Substitutions in an antibody Fv modelled against a viral TIR domain-containing protein

The target was a TIR domain-containing protein from a viral metagenome, and the sequence used may cover only one domain of it.

Target sequence: MLWVNNNLLKYQKFRDIFRETFDGTFLDLSKVSPSQLANEVDSIINHHTNCCVFLGYLEPGWMLESSHQTRIRKLFRKFPVAITTHFIESLPFSWKNEIDTFYTDAPLNKNGKANSVNNGSSIQE

Starting Fv, with the heavy and light chains each numbered sequentially: VH: EVQLVESGGGLVQPGGSLRLSCAASGFTVSDYAMHWVRKAPGKGLEWVARIYTDAGIIRYADSVKGRFTISADTSKNTAYLQMNSLRAEDTAVYYCSREDFFVAMTLEYWGQGTLVTVSS VL: DIQMTQSPSSLSASVGDRVTITCRASQDIYNELAWYQEKPGKAPKLLIYSADNLQSGVPSRFSGSRSGTDFTLTISSLQPEDFATYYCQQSASTVVTFGQGTKVEIK

The two are predicted to dock like this:
């Protein structure tokens, strides 16, 4: 399950709604350094069973590495995952049909609320 | 500069009511989660309530549910704690705090506190 | 609710000592732990967030660490202004809980 936000002004709102939606342990990786993030994601995949994962803002450059893309995909196939990014187009094309909730300020979401453009999910409220 | 100023504390009898105010400056109160935390004499910190107006989220500690109501008035840039059916164990210094924007449930800024005494 | 068990409840130390305070969570909270300092007559002050991140303006003698559900606050060289009560706080659930506090007193 993957939630995406591209509205930095609503970062806290997106985080809080995500956190309130899922009952598992809330894992906040937003302060994990980019150099350690891949190892931390691997640790969560291998050692956690009931969690939701907030990655915070993901740098587009970090997301360009295919090994990082593979890790994040494994993560959101196992657990609920939330990310914030400036540009939905910075996400791998293969993920666009796997986004369960989309929170955006793009024309399809003019009021700062996320609505799915491809998969029928939205961030409530 | 972020500042939080609590007021409205005082002496009240058991079963009474009191309303605390947290006047905020340097930010808009509806944009951040606001908390009340208390410290009873001889005891540690106890979280009381949280409001995040922009997300429509309100939460309470079990010890105060049904008796206390947290609210905010954006026009006055003030958060409130309405305390009803007060008990002796509600005697404490009450702090308001602003949550960090990026790290959830982390209490970055605190006011000076206001004393509530519940005594016969 | 998630229970936070702090130890010791108090300690005596001298200026220059290395001080270690521990906090144990009743369940897995990952890195969702903060440390606060409280001095008499003053509001609590945030020291550490997300288990091991130092808050801006906090001296580098303070540090935090995590091992499973065990969390540690360390003061590498105790200063006169560090005599205070310290609290851990979990941020992993929608309900916030604090440890009972550790009072650091002059020996």
């Amino acid at each position: 399950m993957l939630w995406v936000n591209n509205n930095l002004l609503k970062y806290q709102k997106f985080r809080d709604i995500f956190r309130e939606t899922f009952d598992g342990t809330f894992l906040d990786l937003s302060k994990v350094s980019p150099s350690q993030l891949a190892n931390e994601v691997d640790s969560i995949i291998n050692h956690h069973t009931n969690c939701c994962v907030f990655l915070g803002y993901l740098e587009p450059g970090w997301m360009l590495e295919s090994s990082h893309q593979t890790r994040i995909r494994k993560l959101f196939r196992k657990f609920p995952v939330a990310i914030t990014t400036h540009f939905i187009e910075s996400l791998p094309f293969s993920w666009k049909n796997e986004i369960d909730t989309f929170y955006t300020d793009a024309p399809l979401n003019k009021n700062g609320k996320a609505n799915s453009v491809n998969n029928g999910s939205s961030i409530q409220e | 500069e972020v500042q939080l100023v609590e007021s409205g504390g005082g002496l009240v009898q058991p079963g009474g009511s009191l309303r605390l105010s947290c006047a905020a400056s340097g930010f808009t109160v509806s944009d951040y989660a606001m908390h009340w935390v208390r410290k009873a004499p001889g005891k540690g910190l106890e979280w009381v309530a949280r409001i995040y107006t922009d997300a429509g989220i309100i939460r309470y500690a079990d010890s105060v549910k049904g008796r206390f109501t947290i609210s905010a008035d954006t026009s006055k840039n003030t958060a409130y704690l309405q305390m009803n059916s007060l008990r002796a164990e509600d005697t404490a210094v009450y702090y308001c705090s602003r949550e960090d924007f990026f790290v959830a449930m982390t209490l970055e800024y605190w006011g000076q506190g206001t004393l509530v005494t519940v005594s016969s | 609710d998630i229970q936070m068990t702090q130890s010791p409840s108090s300690l005596s130390a001298s200026v220059g000592d290395r001080v270690t305070i521990t906090c144990r969570a009743s369940q897995d909270i990952y890195n969702e732990l903060a440390w606060y300092q409280e001095k008499p007559g003053k509001a609590p002050k945030l020291l550490i967030y997300s288990a091991d991140n130092l808050q801006s303006g906090v001296p580098s003698r303070f540090s935090g660490s995590r091992s499973g559900t065990d969390f540690t606050l360390t003061i590498s060289s105790l200063q006169p202004e560090d005599f205070a009560t310290y609290y851990c706080q979990q941020s992993a659930s929608t309900v916030v809980t604090f440890g009972q506090g550790t009072k650091v007193e002059i020996k």

All structures and outcomes described here were predicted computationally, and none was tested at the bench.

The first variant, light p.Thr94Arg, scored above the starting design. In CDR-L3, light Thr94 had only packed against Glu20 in a helix of the target. Arginine kept that packing, hydrogen-bonded to the Glu20 backbone and formed salt bridges with target Glu20 and Asp23. Heavy Asp54 also gained a salt bridge with target Lys13. A long, positively charged side chain appeared well suited to this acidic patch, and the variant became the parent, the design against which later changes were judged until another surpassed it.

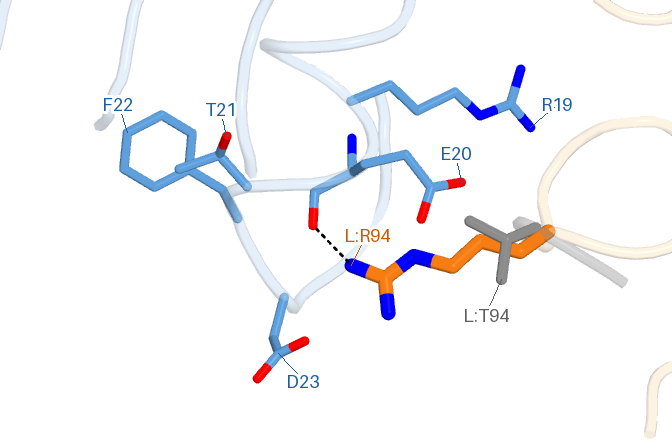
Light p.Thr94Arg beside target residues Arg19 to Asp23, with the old side chain in gray, the new one in orange and the target's residues in blue. Dashes in these pictures mark polar contacts in a single prediction; the discussion ignores those that don't recur across predictions.

Light p.Ser91Gly was predicted to be advantageous. This CDR-L3 position hydrogen-bonded to target Arg19 through its backbone, so the bond survived removal of the side chain, while the salt bridge between heavy Asp54 and target Lys13 was lost. The contacts did not explain the gain, although glycine may have given the loop more room or flexibility near Arg19. Light Gly91 was carried forward alongside light Arg94.

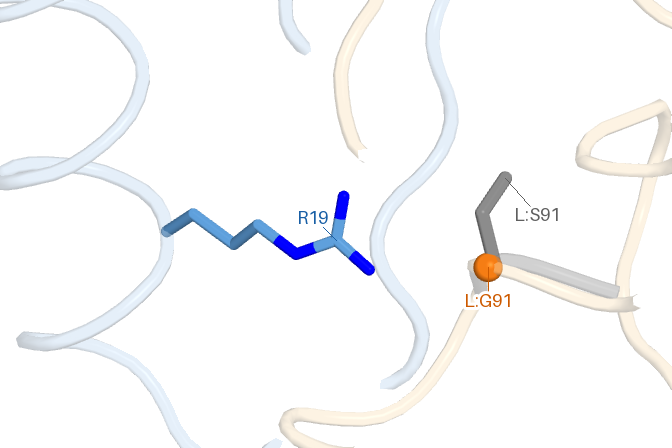
Light p.Ser91Gly and target Arg19.

With heavy p.Gly56Tyr, predicted binding was weaker than for the parent. Heavy Gly56, in CDR-H2, had only grazed Ile123 and Gln124 near the target's C terminus, and tyrosine found no consistent contact with the target. Glycine can adopt backbone angles that are costly for other residues, so the substitution may have strained the loop while offering nothing in return. The parent was retained.

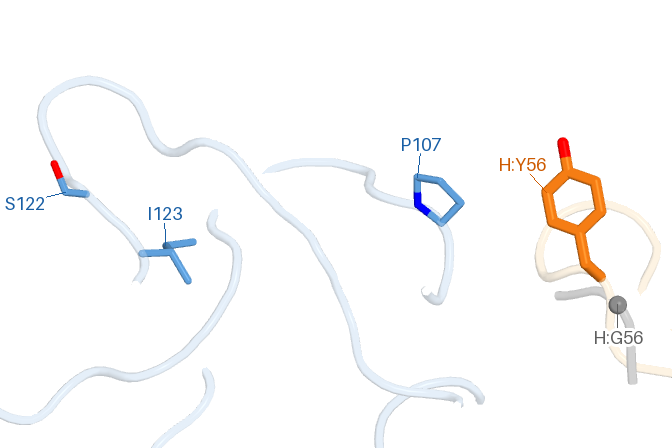
Heavy p.Gly56Tyr with target Pro107, Ser122 and Ile123.

Heavy p.Ala33Phe scored far below the parent. The small CDR-H1 alanine had been in marginal contact with target Gln12, and with phenylalanine in its place the complex could not be modelled with confidence. No new contacts could therefore be assigned. One plausible reading was that the ring did not fit between the antibody loops and the target helix. Alanine was kept.

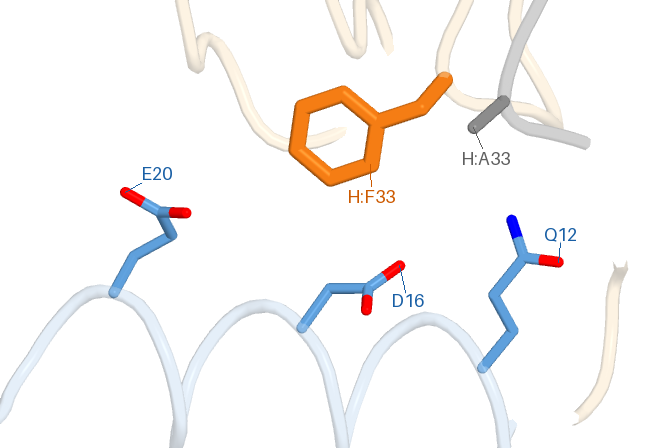
Heavy p.Ala33Phe with target Gln12, Asp16 and Glu20.

Light p.Arg94Tyr was predicted to be severely damaging. Tyrosine still packed against target Glu20, but the salt bridges with Glu20 and Asp23 disappeared, as did the hydrogen bond to the Glu20 backbone. Size and packing alone thus seemed a poor replacement for the charge and hydrogen-bond donors of arginine, which remained in the parent.

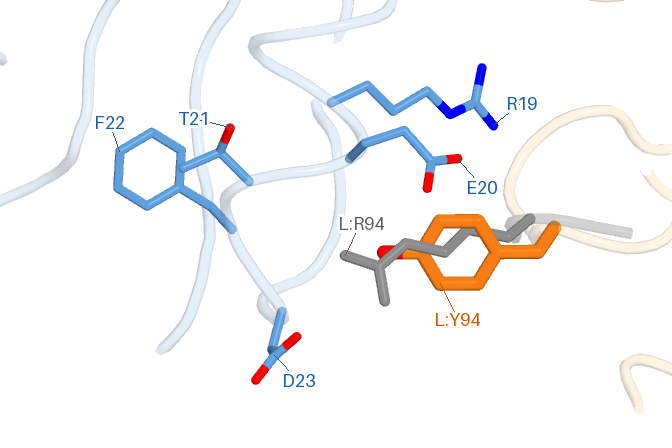
Light p.Arg94Tyr next to the target segment from Arg19 to Asp23.

The variant carrying heavy p.Phe102Leu scored below the parent. Both residues at this CDR-H3 position packed against target Tyr11 and made a backbone hydrogen bond to target Arg15, so the contacts gave no clear reason for the decline. A flat aromatic ring may simply have matched this surface better than a smaller, branched side chain. The substitution was dropped.

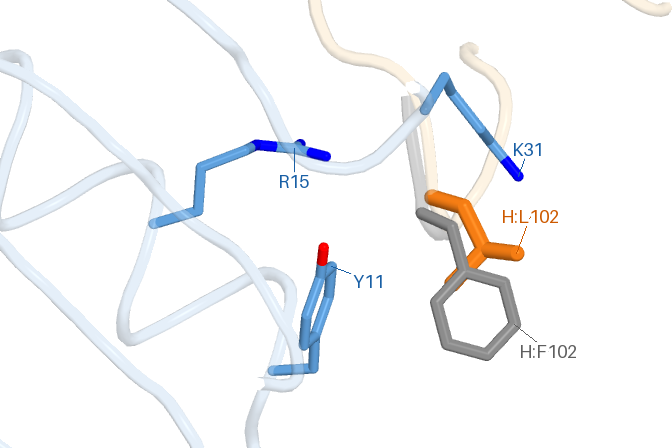
Heavy p.Phe102Leu with target Tyr11, Arg15 and Lys31.

For heavy p.Tyr52Gly + light p.Tyr30Phe, predicted binding was much weaker. In the parent, heavy Tyr52 of CDR-H2 lay against target Gln12, Lys13 and Asp16 and hydrogen-bonded to the Lys13 backbone. Light Tyr30 of CDR-L1 packed against target Leu27, Leu29 and Glu40 and hydrogen-bonded to Glu40. The variant gave no reliable model of the complex. Glycine removed the whole ring from the heavy-chain site and phenylalanine removed the hydroxyl from the light-chain site, but their effects could not be separated. Neither was adopted.

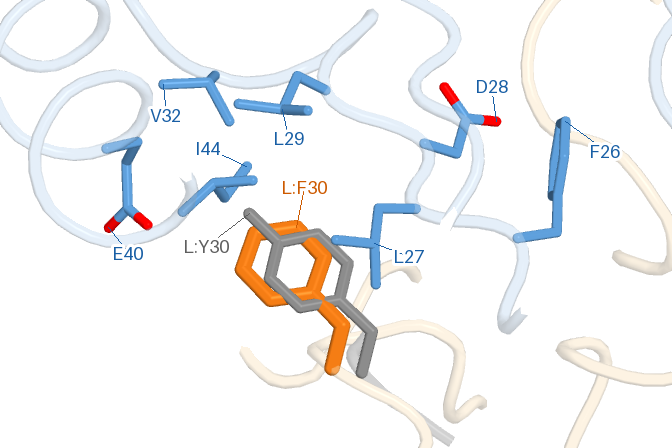
The light p.Tyr30Phe site of the double variant, with target residues including Leu27, Leu29 and Glu40.

Heavy p.Asp100Arg was predicted to be highly damaging. Heavy Asp100, in CDR-H3, had made only slight contact with target Gln12 and Arg15, yet the arginine variant could not be confidently placed on the target. A long cationic side chain may have been repelled by target Arg15 or may have disturbed the loop, although there was no dependable structure in which to check either idea. The parent was unchanged.

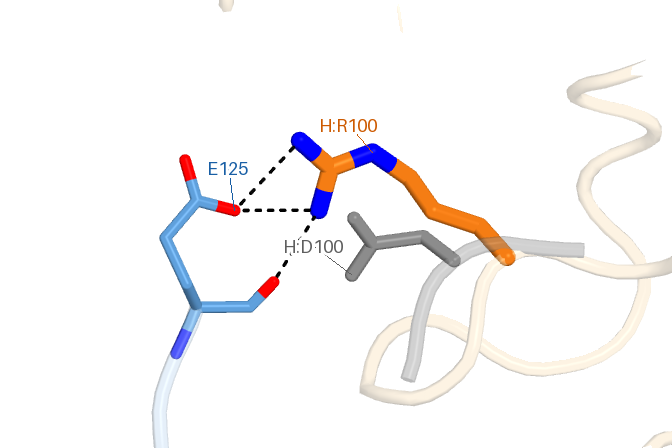
Heavy p.Asp100Arg and target Glu125.

Light p.Tyr30Ile gave weaker predicted binding. Isoleucine preserved the hydrophobic packing against target Leu27 and Leu29 but lost both the packing and the hydrogen bond with target Glu40. The surrounding contacts also shifted. Light Asn31 lost its hydrogen bond to the backbone of target Asp28, while light Glu32 packed against that residue, light Asp28 hydrogen-bonded to target His48, and light Arg66 formed a salt bridge with target Glu40. These gains apparently did not compensate for losing a side chain that served both the leucines and the glutamate, and tyrosine was retained.

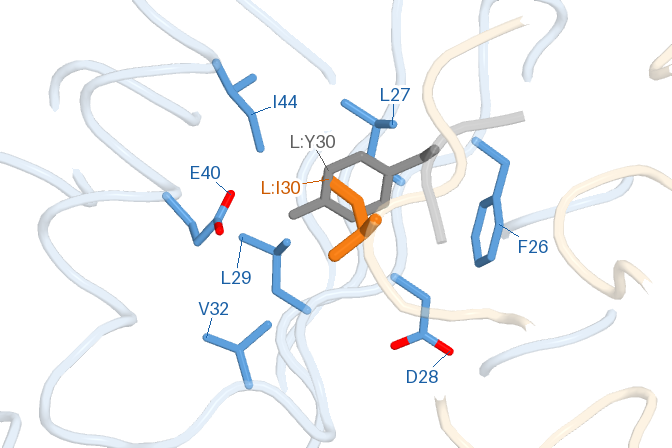
Light p.Tyr30Ile among target residues including Leu27, Asp28, Leu29 and Glu40.

Light p.Ser93Gln scored above the parent. The backbone of light Ser93, in CDR-L3, had hydrogen-bonded to target Arg19, whereas glutamine only brushed that residue. The adjacent light Arg94, however, gained a hydrogen bond to the Arg19 backbone. Any benefit was therefore probably indirect, perhaps arising from a small adjustment of the loop that seated the arginine better. Light Gln93 joined Gly91 and Arg94 in the new parent.

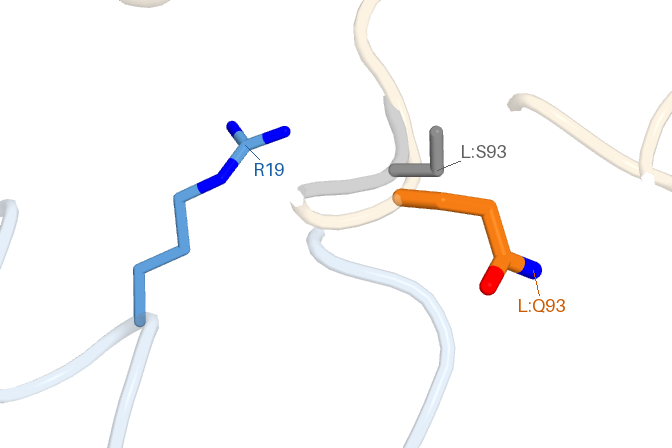
Light p.Ser93Gln and target Arg19.

Heavy p.Tyr32Thr + p.Phe101Asn was predicted to be damaging. In CDR-H1, heavy Thr32 hydrogen-bonded to target Gln12, which the tyrosine had scarcely reached. In CDR-H3, heavy Phe101 had packed against target Tyr11 and Gln12 and made a backbone hydrogen bond to target Arg15, but asparagine kept only faint contact with these residues. The salt bridge from heavy Asp54 to target Lys10 and the hydrogen bond from heavy Glu99 to target Gln12 were also lost. Reduced aromatic packing was a plausible cause, though neither substitution was examined alone, and both were discarded.

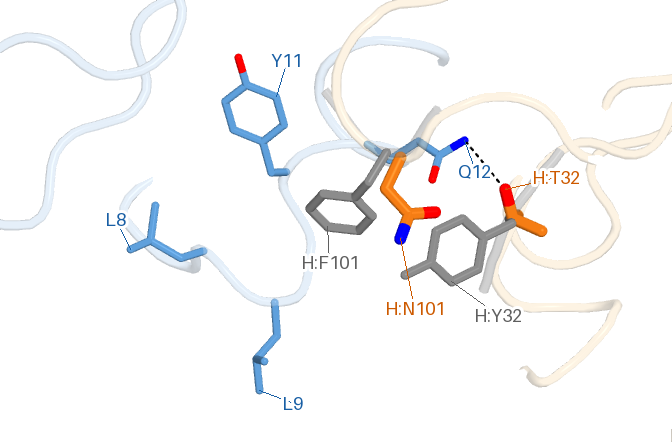
Heavy p.Tyr32Thr + p.Phe101Asn with target Leu8, Leu9, Tyr11 and Gln12.

Light p.Arg94Thr, which restored the starting residue, scored far below the parent. Arginine had by then been hydrogen-bonding to the backbone of target Arg19, Glu20 and Phe22, in addition to its salt bridges with Glu20 and Asp23. Threonine retained only the packing against Glu20. As with tyrosine, the result suggested that the polar network mattered most at this position, and light Arg94 was kept.

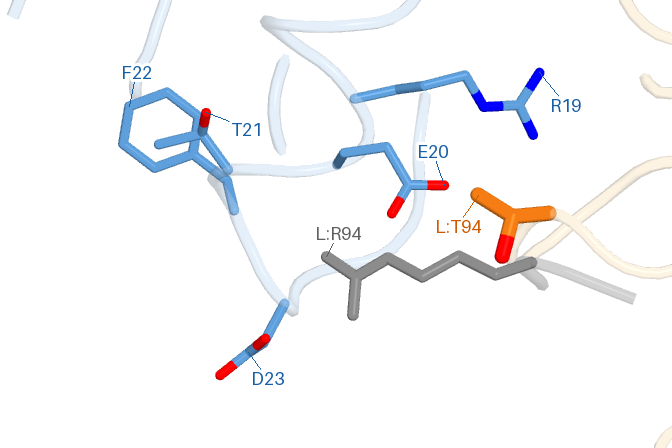
Light p.Arg94Thr beside target Arg19, Glu20, Thr21, Phe22 and Asp23.

Predicted binding was much weaker with light p.Gly91Tyr. The backbone hydrogen bond to target Arg19 persisted and light Tyr30 gained packing against target Glu40, so lost contacts did not account for the result. Since glycine had also outscored serine, the position seemed to favor the least possible bulk, perhaps because a side chain crowded the loop or its neighbors. Glycine stayed in the parent.

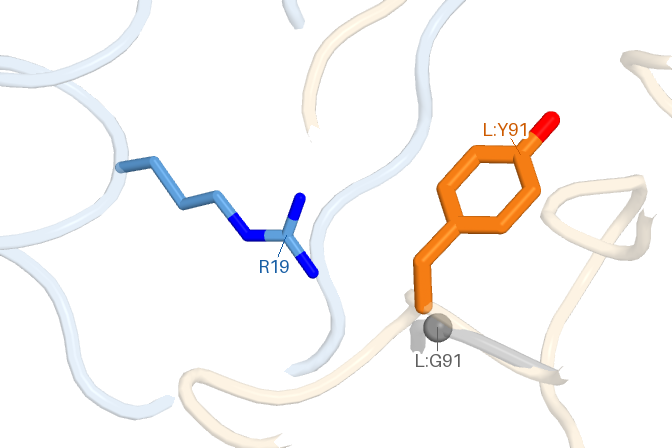
Light p.Gly91Tyr and target Arg19.

Heavy p.Tyr52His + p.Asp100Leu was predicted to be advantageous. Heavy His52 preserved the packing against target Gln12, Lys13 and Asp16, and hydrogen-bonded to Asp16 instead of the Lys13 backbone. Heavy Leu100, like the aspartate, made only glancing contact with target Gln12 and Arg15. Nearby, heavy Asp31 gained a backbone hydrogen bond to target Gln12, heavy Tyr32 packed against the same residue, and heavy Ala55 packed against target Lys13. Heavy Arg50 was no longer close to the like-charged target Arg15, while heavy Glu99 lost its hydrogen bond to target Gln12 and light Glu32 its packing against target Phe26. The smaller ring may have let the heavy chain settle closer to the helix, but the gain could not be assigned to either substitution alone. Both were carried forward.

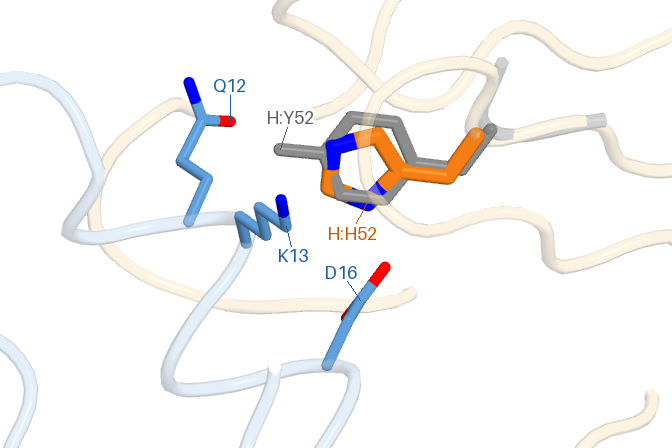
The heavy p.Tyr52His site of the double variant, with target Gln12, Lys13 and Asp16.

This variant was the best design overall. It carried heavy p.Tyr52His + p.Asp100Leu and light p.Ser91Gly + p.Ser93Gln + p.Thr94Arg, scored far above the starting design, and had a confidently predicted interface.

Final Fv: VH: EVQLVESGGGLVQPGGSLRLSCAASGFTVSDYAMHWVRKAPGKGLEWVARIHTDAGIIRYADSVKGRFTISADTSKNTAYLQMNSLRAEDTAVYYCSRELFFVAMTLEYWGQGTLVTVSS VL: DIQMTQSPSSLSASVGDRVTITCRASQDIYNELAWYQEKPGKAPKLLIYSADNLQSGVPSRFSGSRSGTDFTLTISSLQPEDFATYYCQQGAQRVVTFGQGTKVEIK

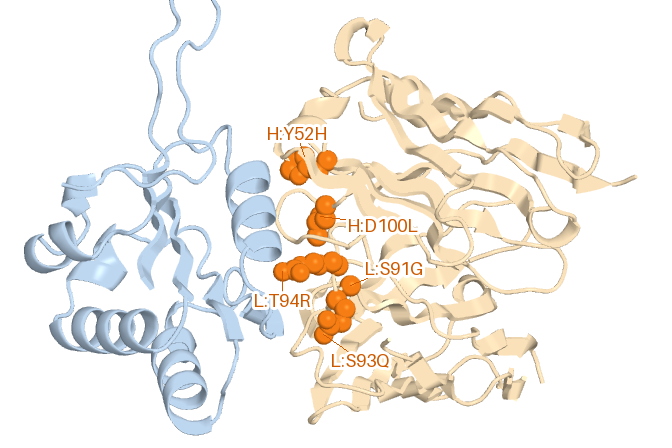
The whole final complex, with the target in pale blue, the Fv in pale orange and side chains that differ from the start as orange spheres.

Taken together, the predictions favored a binder that followed the target helix from Tyr11 to Glu20 and matched the charges along and beside it. The clearest preference was for arginine at light 94, facing target Glu20 and Asp23, supported by glycine at light 91 and glutamine at light 93. Ring-bearing side chains were favored for packing, with phenylalanine at heavy 102 and probably 101, and tyrosine at light 30 to span target Leu27, Leu29 and Glu40. Histidine at heavy 52, against target Gln12, Lys13 and Asp16, was favored together with leucine at heavy 100. The final model also paired heavy Arg50, Asp54, Arg59 and Glu99 with target Asp16, Lys10, Glu20 and Arg15, respectively, and light Glu32 with target Arg19, although these binder positions were never varied. The predictions argued against bulky aromatics at heavy 33, heavy 56 and light 91, arginine at heavy 100, aliphatic replacements for the rings at heavy 102 and light 30, and loss of the positive charge at light 94.